# Substitutions in a minibinder against a Rhodobacterales immunity protein

The target was the Immunity MXAN-0049 protein domain-containing protein from Rhodobacterales.

Target sequence: MSEHVWVSTAPGSVAAEFGFHWPTAQYDLPQSIEASDALMLDSEKGVPLPSDRFPSVLETKRTPTKGDPHKWKLPKKLPHYVKWICPVVSKDIADVIRQFDIGESNFYPVEMRRADEDKPYEQEFFIINVEVAKDTIVPDQSPAAQERGPKAKPYYRLRAFEDDQISVKSGVLGSPDIWVDPIVNGGEFFVSDKLHSALIATKLAEPLQFMRCSVFG

Starting binder: RDRIREVLDYMEEIIDNGFPGFEEDEEEIFYYMYRRFDRDLDDVEDEENTEEKFREVRENFRDRLEEALERAKSDNFKKILEKLLDILDDDR

Predicted starting complex, target first:
């Protein structure tokens, strides 16, 4: 039985940032902006959310933001992980994750559109709402856990660039195999060693930028 | 350097003092805005072309604070939002 836990640091990386958002007609409405802010925070809680909170289409801007040349770098083929409020993964990754104990987590099909060419990417993608919460990190034993927020209710950004920079409680070992820690900001999620090994074996782990966690306790 | 960090610091103070004078829904809205603002600022600090990105973040904060102000009900919530806008727009 594996003794490792792995954290995906891809949500905190700009490598998969392509500027996907709700379709433009929906995004500019004030209620949509508030709903987006709420979804960002609620999705970090690891709890079930109504399916109607998730879009069926995400699109890039039709015209790149002036003065931001990095937005001109839209690829012809998206990587297996794409940064959004929740993880957006290819069908290949979703198929592997679904073979494991995902608790009440849900996968929502989403069309990824390249608005500058007015067409969808041909790859199949899913939004994952990770609906499993575990009290996971041990902040004072985690050199890469950066405390943020008001003093009364701190939360943490994970800046793990190497293995063993995040320590986790031994109580998180076992099922379910994918989860979030509600005090972690930025959308990072955790997987069991066996789910990580399956992603390695299928050559799908690299886009998720996993770092090994130390087990404390 | 940026008024953005000063806005966040003031919002943290309000949260730490228990949202004085806010209605319950106003507390939730204020906290959600704070969390979005903090995440947006943190994401930009590590990017190239930071001056342009900070300008975009400031405009977004301003838009959201103005929207919240238009819908605010309690006097203290309005006053705090106006204070935050003043901090954000202080170019002097």
């Amino acid at each position: 039985m594996s003794e490792h836990v792995w954290v995906s640091t891809a949500p905190g990386s700009v490598a998969a940032e392509f500027g996907f958002h709700w379709p433009t007609a929906q995004y500019d409405l004030p209620q949509s902006i508030e709903a987006s802010d709420a979804l960002m925070l609620d999705s970090e809680k690891g709890v079930p959310l109504p399916s109607d909170r998730f879009p069926s289409v995400l699109e890039t801007k039709r015209t790149p933001t002036k003065g931001d040349p990095h937005k001109w770098k839209l690829p012809k083929k998206l990587p297996h992980y794409v940064k959004w409020i929740c993880p957006v993964v290819s069908k290949d990754i979703a198929d592997v994750i679904r073979q494991f104990d995902i608790g009440e987590s849900n996968f929502y099909p989403v069309e990824m559109r390249r608005a500058d060419e007015d067409k969808p990417y041909e790859q199949e993608f899913f939004i994952i709402n990770v609906e499993v919460a575990k009290d996971t990190i041990v902040p004072d034993q985690s050199p890469a856990a950066q405390e943020r927020g008001p003093k009364a209710k701190p939360y943490y950004r994970l800046r793990a660039f190497e293995d063993d920079q995040i320590s986790v409680k031994s109580g998180v070992l076992g099922s379910p195999d994918i989860w979030v820690d509600p005090i972690v900001n930025g959308g990072e999620f955790f997987v069991s060693d066996k789910l990580h090994s399956a992603l390695i074996a299928t050559k799908l782990a690299e886009p998720l930028q996993f770092m090994r966690c130390s087990v404390f306790g | 350097r940026d008024r953005i960090r000063e806005v966040l610091d003031y919002m943290e103070e309000i949260i730490d003092n228990g949202f004085p004078g806010f209605e319950e829904d106003e507390e939730e809205i204020f906290y959600y805005m704070y969390r979005r603002f903090d995440r947006d600022l943190d994401d930009v600090e590590d990017e190239e072309n930071t001056e342009e990105k900070f300008r975009e973040v400031r405009e977004n904060f301003r838009d959201r604070l103005e929207e919240a102000l238009e819908r605010a009900k309690s006097d203290n919530f309005k006053k705090i939002l106006e204070k935050l806008l003043d901090i954000l727009d202080d170019d002097r």

All structures and changes in binding described here were predicted by a computational model, not observed experimentally.

## The target's helix near Asp37 and loop near Pro150

The first design, Tyr31Asn + Arg36Ile + Arg71Pro, ranked far lower than the starting binder, which remained the parent sequence (the best so far). In binder helix 2, Tyr31 had rested on target Leu41 and Arg36 had paired with target Asp37, while Arg71 in helix 3 had paired with target Glu34. The model could not place the variant reliably. Lost charge pairs or a proline disrupting the helix were plausible causes, but no substitution was tested alone.

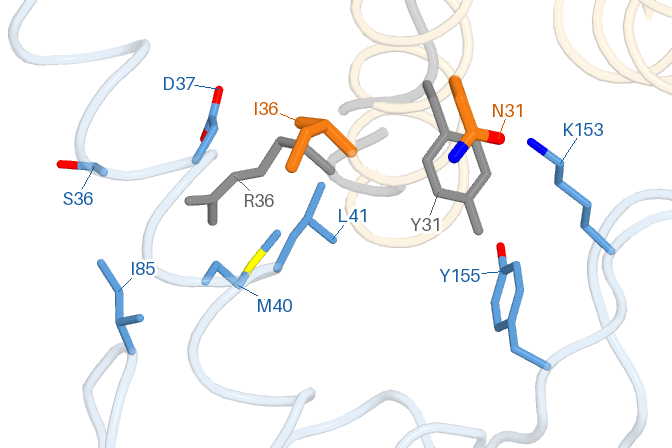
Arg36Ile and Tyr31Asn near target Asp37, Met40 and Leu41, with old side chains gray, new ones orange and target residues blue. The close-ups each come from a single predicted structure, whose polar contacts are dashed; some don't hold up in repeat predictions, and the text doesn't count them.

Glu67Val, in helix 3, left the ranking about the same and was not kept. Valine preserved the contact with target Pro30 and removed a negative charge beside target Glu34, suggesting that this repulsion had cost little.

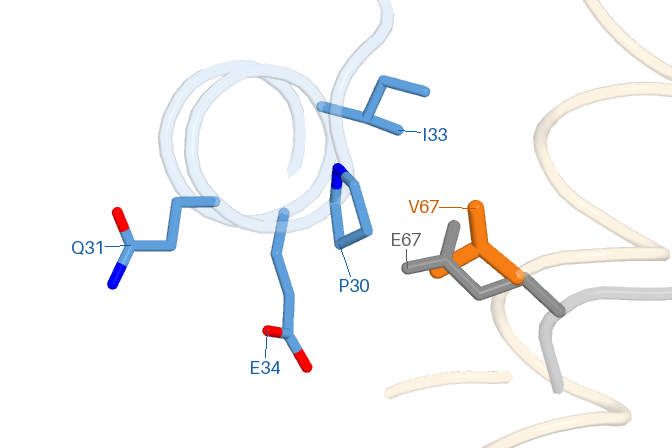
Glu67Val beside target Pro30, Ile33 and Glu34.

With Glu12Tyr in helix 1, the binder was far less likely to bind, by the model. Glutamate had lain against target Gly149 and Pro150. A bulky ring may have fitted poorly against that loop, though there was no dependable structure in which to check this.

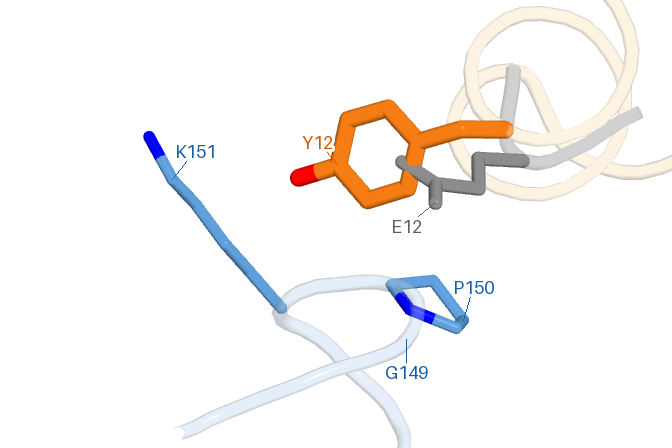
Glu12Tyr with target Gly149, Pro150 and Lys151.

Arg36Lys ranked lower. Lysine still touched target Met40, but lacked arginine's hydrogen bond to target Ser36 and salt bridge to target Asp37. The binder also shifted, drawing its Tyr31 and Arg35 off target Leu41 and bringing its Ile15 and Phe19 against target Lys153. Arginine's broad guanidinium group can engage neighbouring partners at once, which may have helped position this particular sequence.

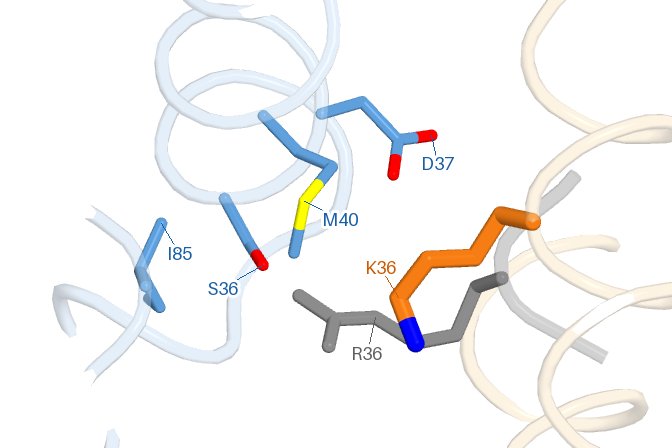
Arg36Lys near target Ser36, Asp37 and Met40.

## Binder helix 2 and the loop after it

Ile29Val + Arg35Ala + Glu47Tyr ranked higher and became the parent sequence. Val29 grazed target Glu34, where isoleucine had made no lasting contact. Ala35 stayed against target Leu41 but gave up arginine's contact with target Tyr155 and salt bridge to target Glu44. In the loop, Tyr47 kept the contact with target Val14, reached target Pro69 and hydrogen-bonded to target Glu17. Binder Asp42 and Asp43 also made new interactions with target Arg159. The ring's wider footprint or reduced crowding at position 35 could have helped, but their contributions were not separated.

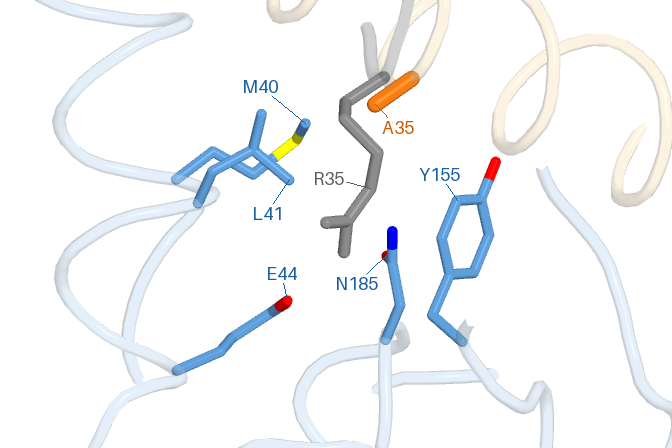
Arg35Ala among target Leu41, Glu44 and Tyr155.

Reversing a charge in helix 2 with Arg39Glu sent the design far lower in rank. Arginine had lain against target Met40 and Gly186 and formed a salt bridge with target Glu44. Glutamate lost the Met40 contact and put a negative charge beside Glu44, so poorer packing and repulsion probably both contributed.

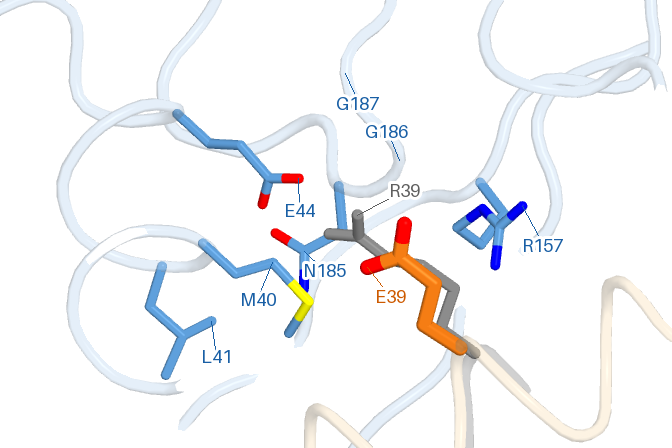
Arg39Glu with target Met40, Glu44 and Gly186.

Phe19Ile + Arg39Tyr + Arg71Glu was less likely to bind than the parent sequence, by the model. Ile19, in a binder loop, lost a faint contact with target Lys153. Tyr39 gave up the bridge to target Glu44, but still covered target Met40 and Gly186 and hydrogen-bonded to the backbone of target Pro11. Glu71 turned an attraction to target Glu34 into a repulsion, making it a reasonable but unproven suspect.

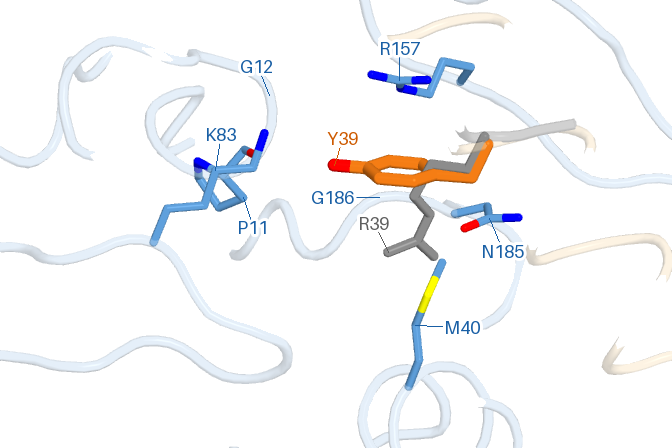
Arg39Tyr near target Pro11, Met40, Arg157 and Gly186.

The combination Asp46Lys + Glu56Arg + Glu67Gln ranked lower. At the end of helix 2, Asp46 had paired with target Arg159. Lysine found contacts with target Leu158 and Phe161, but brought a positive charge near target Arg157. In helix 3, Arg56 lost glutamate's bridge to target Lys61, while Gln67 stayed on target Pro30. The arginine-rich patch probably suited an acid better, although the other substitutions may have shared the cost.

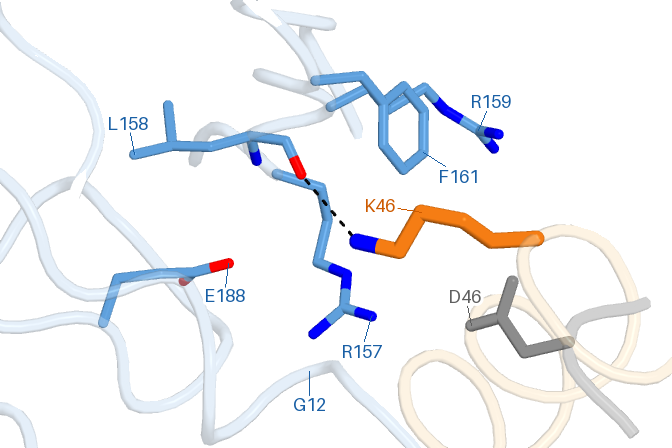
Asp46Lys near target Arg157, Arg159 and Phe161, with the old binder superimposed on the new pose.

Arg39Gly on its own ranked far lower. Without a side chain, the position lost target Met40, Glu44 and Gly186 and only brushed target Arg157. Since no repelling charge was added, the result pointed to unfilled space, perhaps compounded by glycine's tendency to loosen a helix.

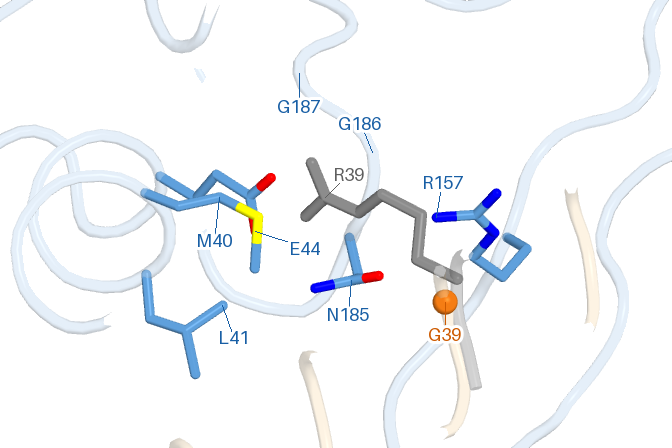
Arg39Gly with target Met40, Glu44, Arg157 and Gly186.

Arg36Lys, now made in the parent sequence carrying Val29, Ala35 and Tyr47, ranked about level and was not adopted. Lysine lost the salt bridge to target Asp37 but stayed against both that residue and target Met40. Here arginine had no hydrogen bond to target Ser36 to lose, and the binder held its position. The cost of this substitution apparently depended on its surroundings.

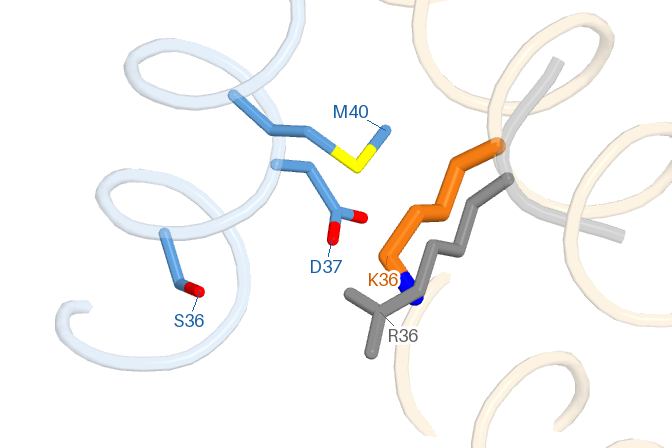
Arg36Lys alongside target Ser36, Asp37 and Met40.

Tyr32Asn, in helix 2, made the design more likely to bind, by the model, and was carried into the parent sequence. Tyrosine had touched target Ala38 and Leu41 and hydrogen-bonded to target Asp42. Asparagine kept only the Leu41 contact, and binder Glu28 came near the like-charged target Asp42. These contacts did not explain the gain, though a smaller residue may have let the helices settle together more easily.

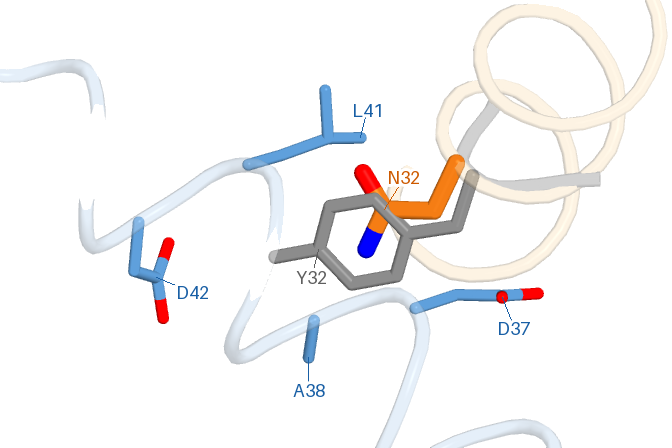
Tyr32Asn opposite target Ala38, Leu41 and Asp42.

## Binder helices 2 and 3 and their charged partners

Placing proline early in helix 3, with Glu51Pro, lowered the ranking. Neither residue had a lasting contact with the target, yet binder Tyr47 lost its hold on target Glu17 and binder Ile15 left target Lys153. Proline's constrained backbone may have acted indirectly by repositioning the nearby loop.

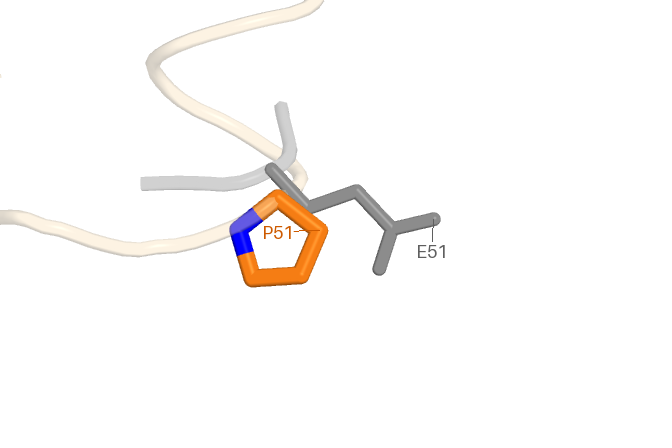
Glu51Pro, with no target residue near enough to be drawn.

Arg39Phe ranked about the same as the parent sequence, which kept its arginine. The ring lost the salt bridge to target Glu44 and a hydrogen bond to target Asn185, but lay against target Met40, Arg157 and Gly186. Set beside glutamate and glycine, this suggested that bulk reaching Met40 mattered more than positive charge. It also hinted that the earlier Tyr39 design had suffered from its accompanying substitutions.

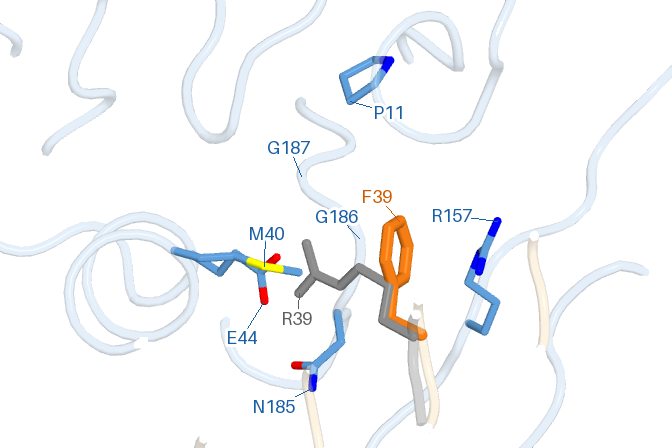
Arg39Phe among target Met40, Glu44, Arg157 and Gly186.

Lengthening an acid in helix 2 with Asp38Glu made no appreciable difference to the rank. Glutamate preserved the salt bridge to target Arg148 and the hydrogen bond to target Tyr155. It added packing against that tyrosine, while binder Asp42 lost packing against target Arg148. Either acid seemed to serve, and aspartate stayed.

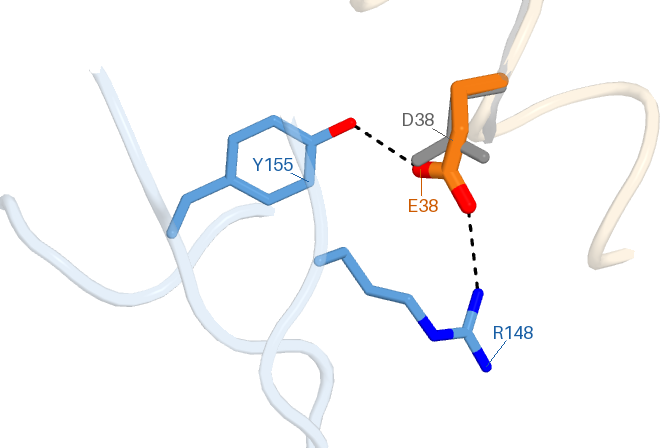
Asp38Glu with target Arg148 and Tyr155.

Asp38Glu + Asp43Asn + Glu56Arg was about as likely to bind as the parent sequence, by the model, and was not kept. Asn43 in helix 2 lost aspartate's bridges to target Arg157 and Arg159, while Glu38 now reached target Arg157 as well as Arg148. Position 56 traded one like-charged neighbour, target Asp68, for another, target Lys61. The binder's remaining acids may have been enough to satisfy the target's arginines.

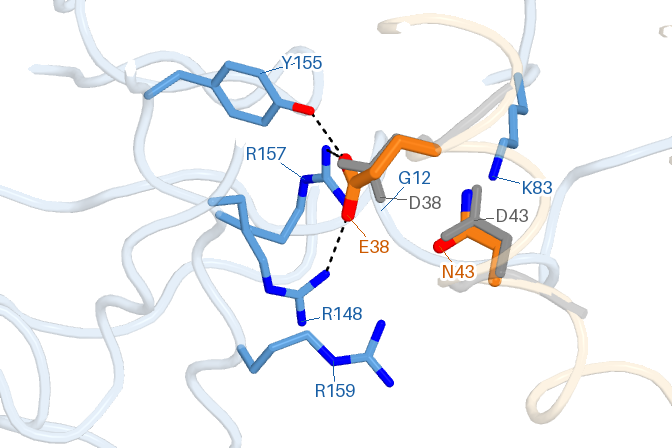
Asp38Glu and Asp43Asn near target Arg148, Arg157 and Arg159.

The ranking held roughly steady with Arg64His in helix 3, so the parent sequence stood. Histidine stayed against target Ile33 and replaced the salt bridge to target Asp37 with a hydrogen bond. Packing plus a polar partner for that aspartate appeared sufficient.

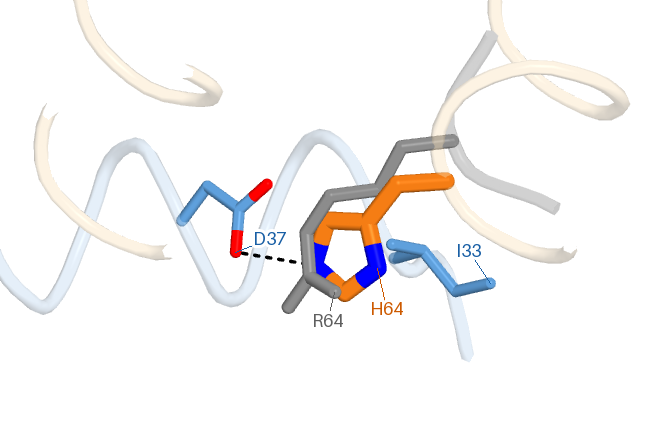
Arg64His beside target Ile33 and Asp37.

Glu6Gly + Asp43Asn + Asp63Glu ranked on a par with the parent sequence and was set aside. Position 6 in helix 1 had no regular target contact before or after, and position 63 in helix 3 only skimmed target Ile33 with either acid. Asn43 exchanged its salt bridges for a hydrogen bond to target Arg157. The charge at 43 thus looked dispensable even without Glu38.

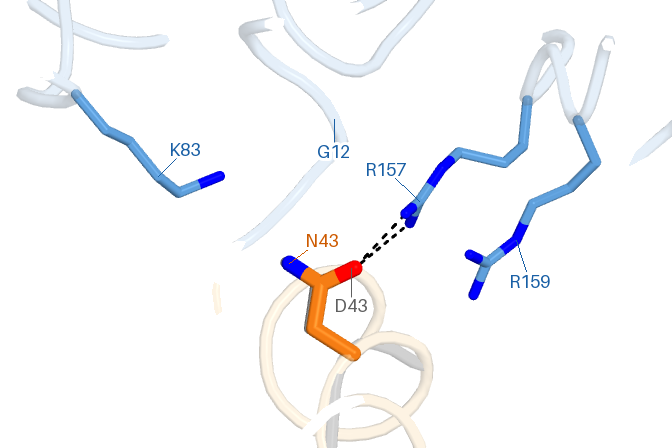
Asp43Asn with target Lys83, Arg157 and Arg159.

Tyr47Glu + Lys53Arg + Glu56Tyr ranked lower. Glu47 still touched target Val14 but lost tyrosine's packing and hydrogen bond with target Glu17. In helix 3, position 53 went from glancing contacts to lying against target Val14 and Trp72, and Tyr56 met target Pro69 in place of a repulsion from target Asp68. Binder Ile15 and Phe19 also left target Lys153. The drop despite new packing was consistent with a useful role for Tyr47, without isolating it.

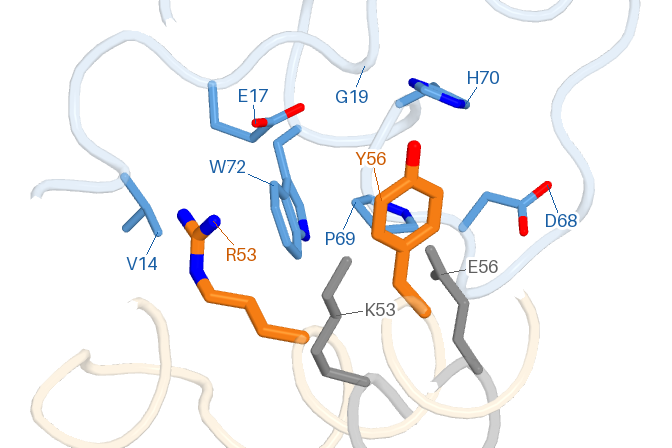
Glu56Tyr and Lys53Arg near target Val14, Glu17, Pro69 and Trp72.

## The whole interface

The best design carried Ile29Val + Tyr32Asn + Arg35Ala + Glu47Tyr. It ranked far higher than the starting binder, and its interface was predicted with confidence.

Final binder: RDRIREVLDYMEEIIDNGFPGFEEDEEEVFYNMYARFDRDLDDVEDYENTEEKFREVRENFRDRLEEALERAKSDNFKKILEKLLDILDDDR

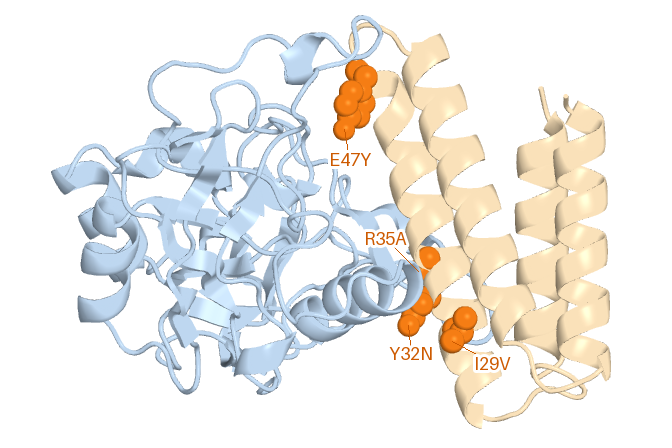
The final complex, with the target pale blue, the binder pale orange and side chains that differ from the start as orange spheres.

The predictions favored a binder whose helix 2 carried most of the interface. Position 39 called for a large side chain against target Met40 and Gly186, with arginine and phenylalanine about equal. The smaller Asn32 and Ala35 suited the surface around target Leu41, although only Asn32 was tested alone. Arginine was the safer choice at 36, opposite target Asp37. Acids at 38, 42 and 46 matched target Arg148, Arg157 and Arg159, while 43 tolerated asparagine.

Around that helix, the favored design placed Glu12, Ile15 and Asp16 against target Pro150, and Tyr47 against target Val14 and Glu17. In helix 3, arginine or histidine at 64 met target Ile33 and Asp37, and Arg71 paired with target Glu34.

The model disfavored glycine or glutamate at binder position 39, tyrosine at 12 and proline at 51, even though that last position made no direct contact. Charge reversals at 46 or 71, proline at 71 and removal of Tyr47 also looked best avoided, on the weaker evidence of designs with several substitutions.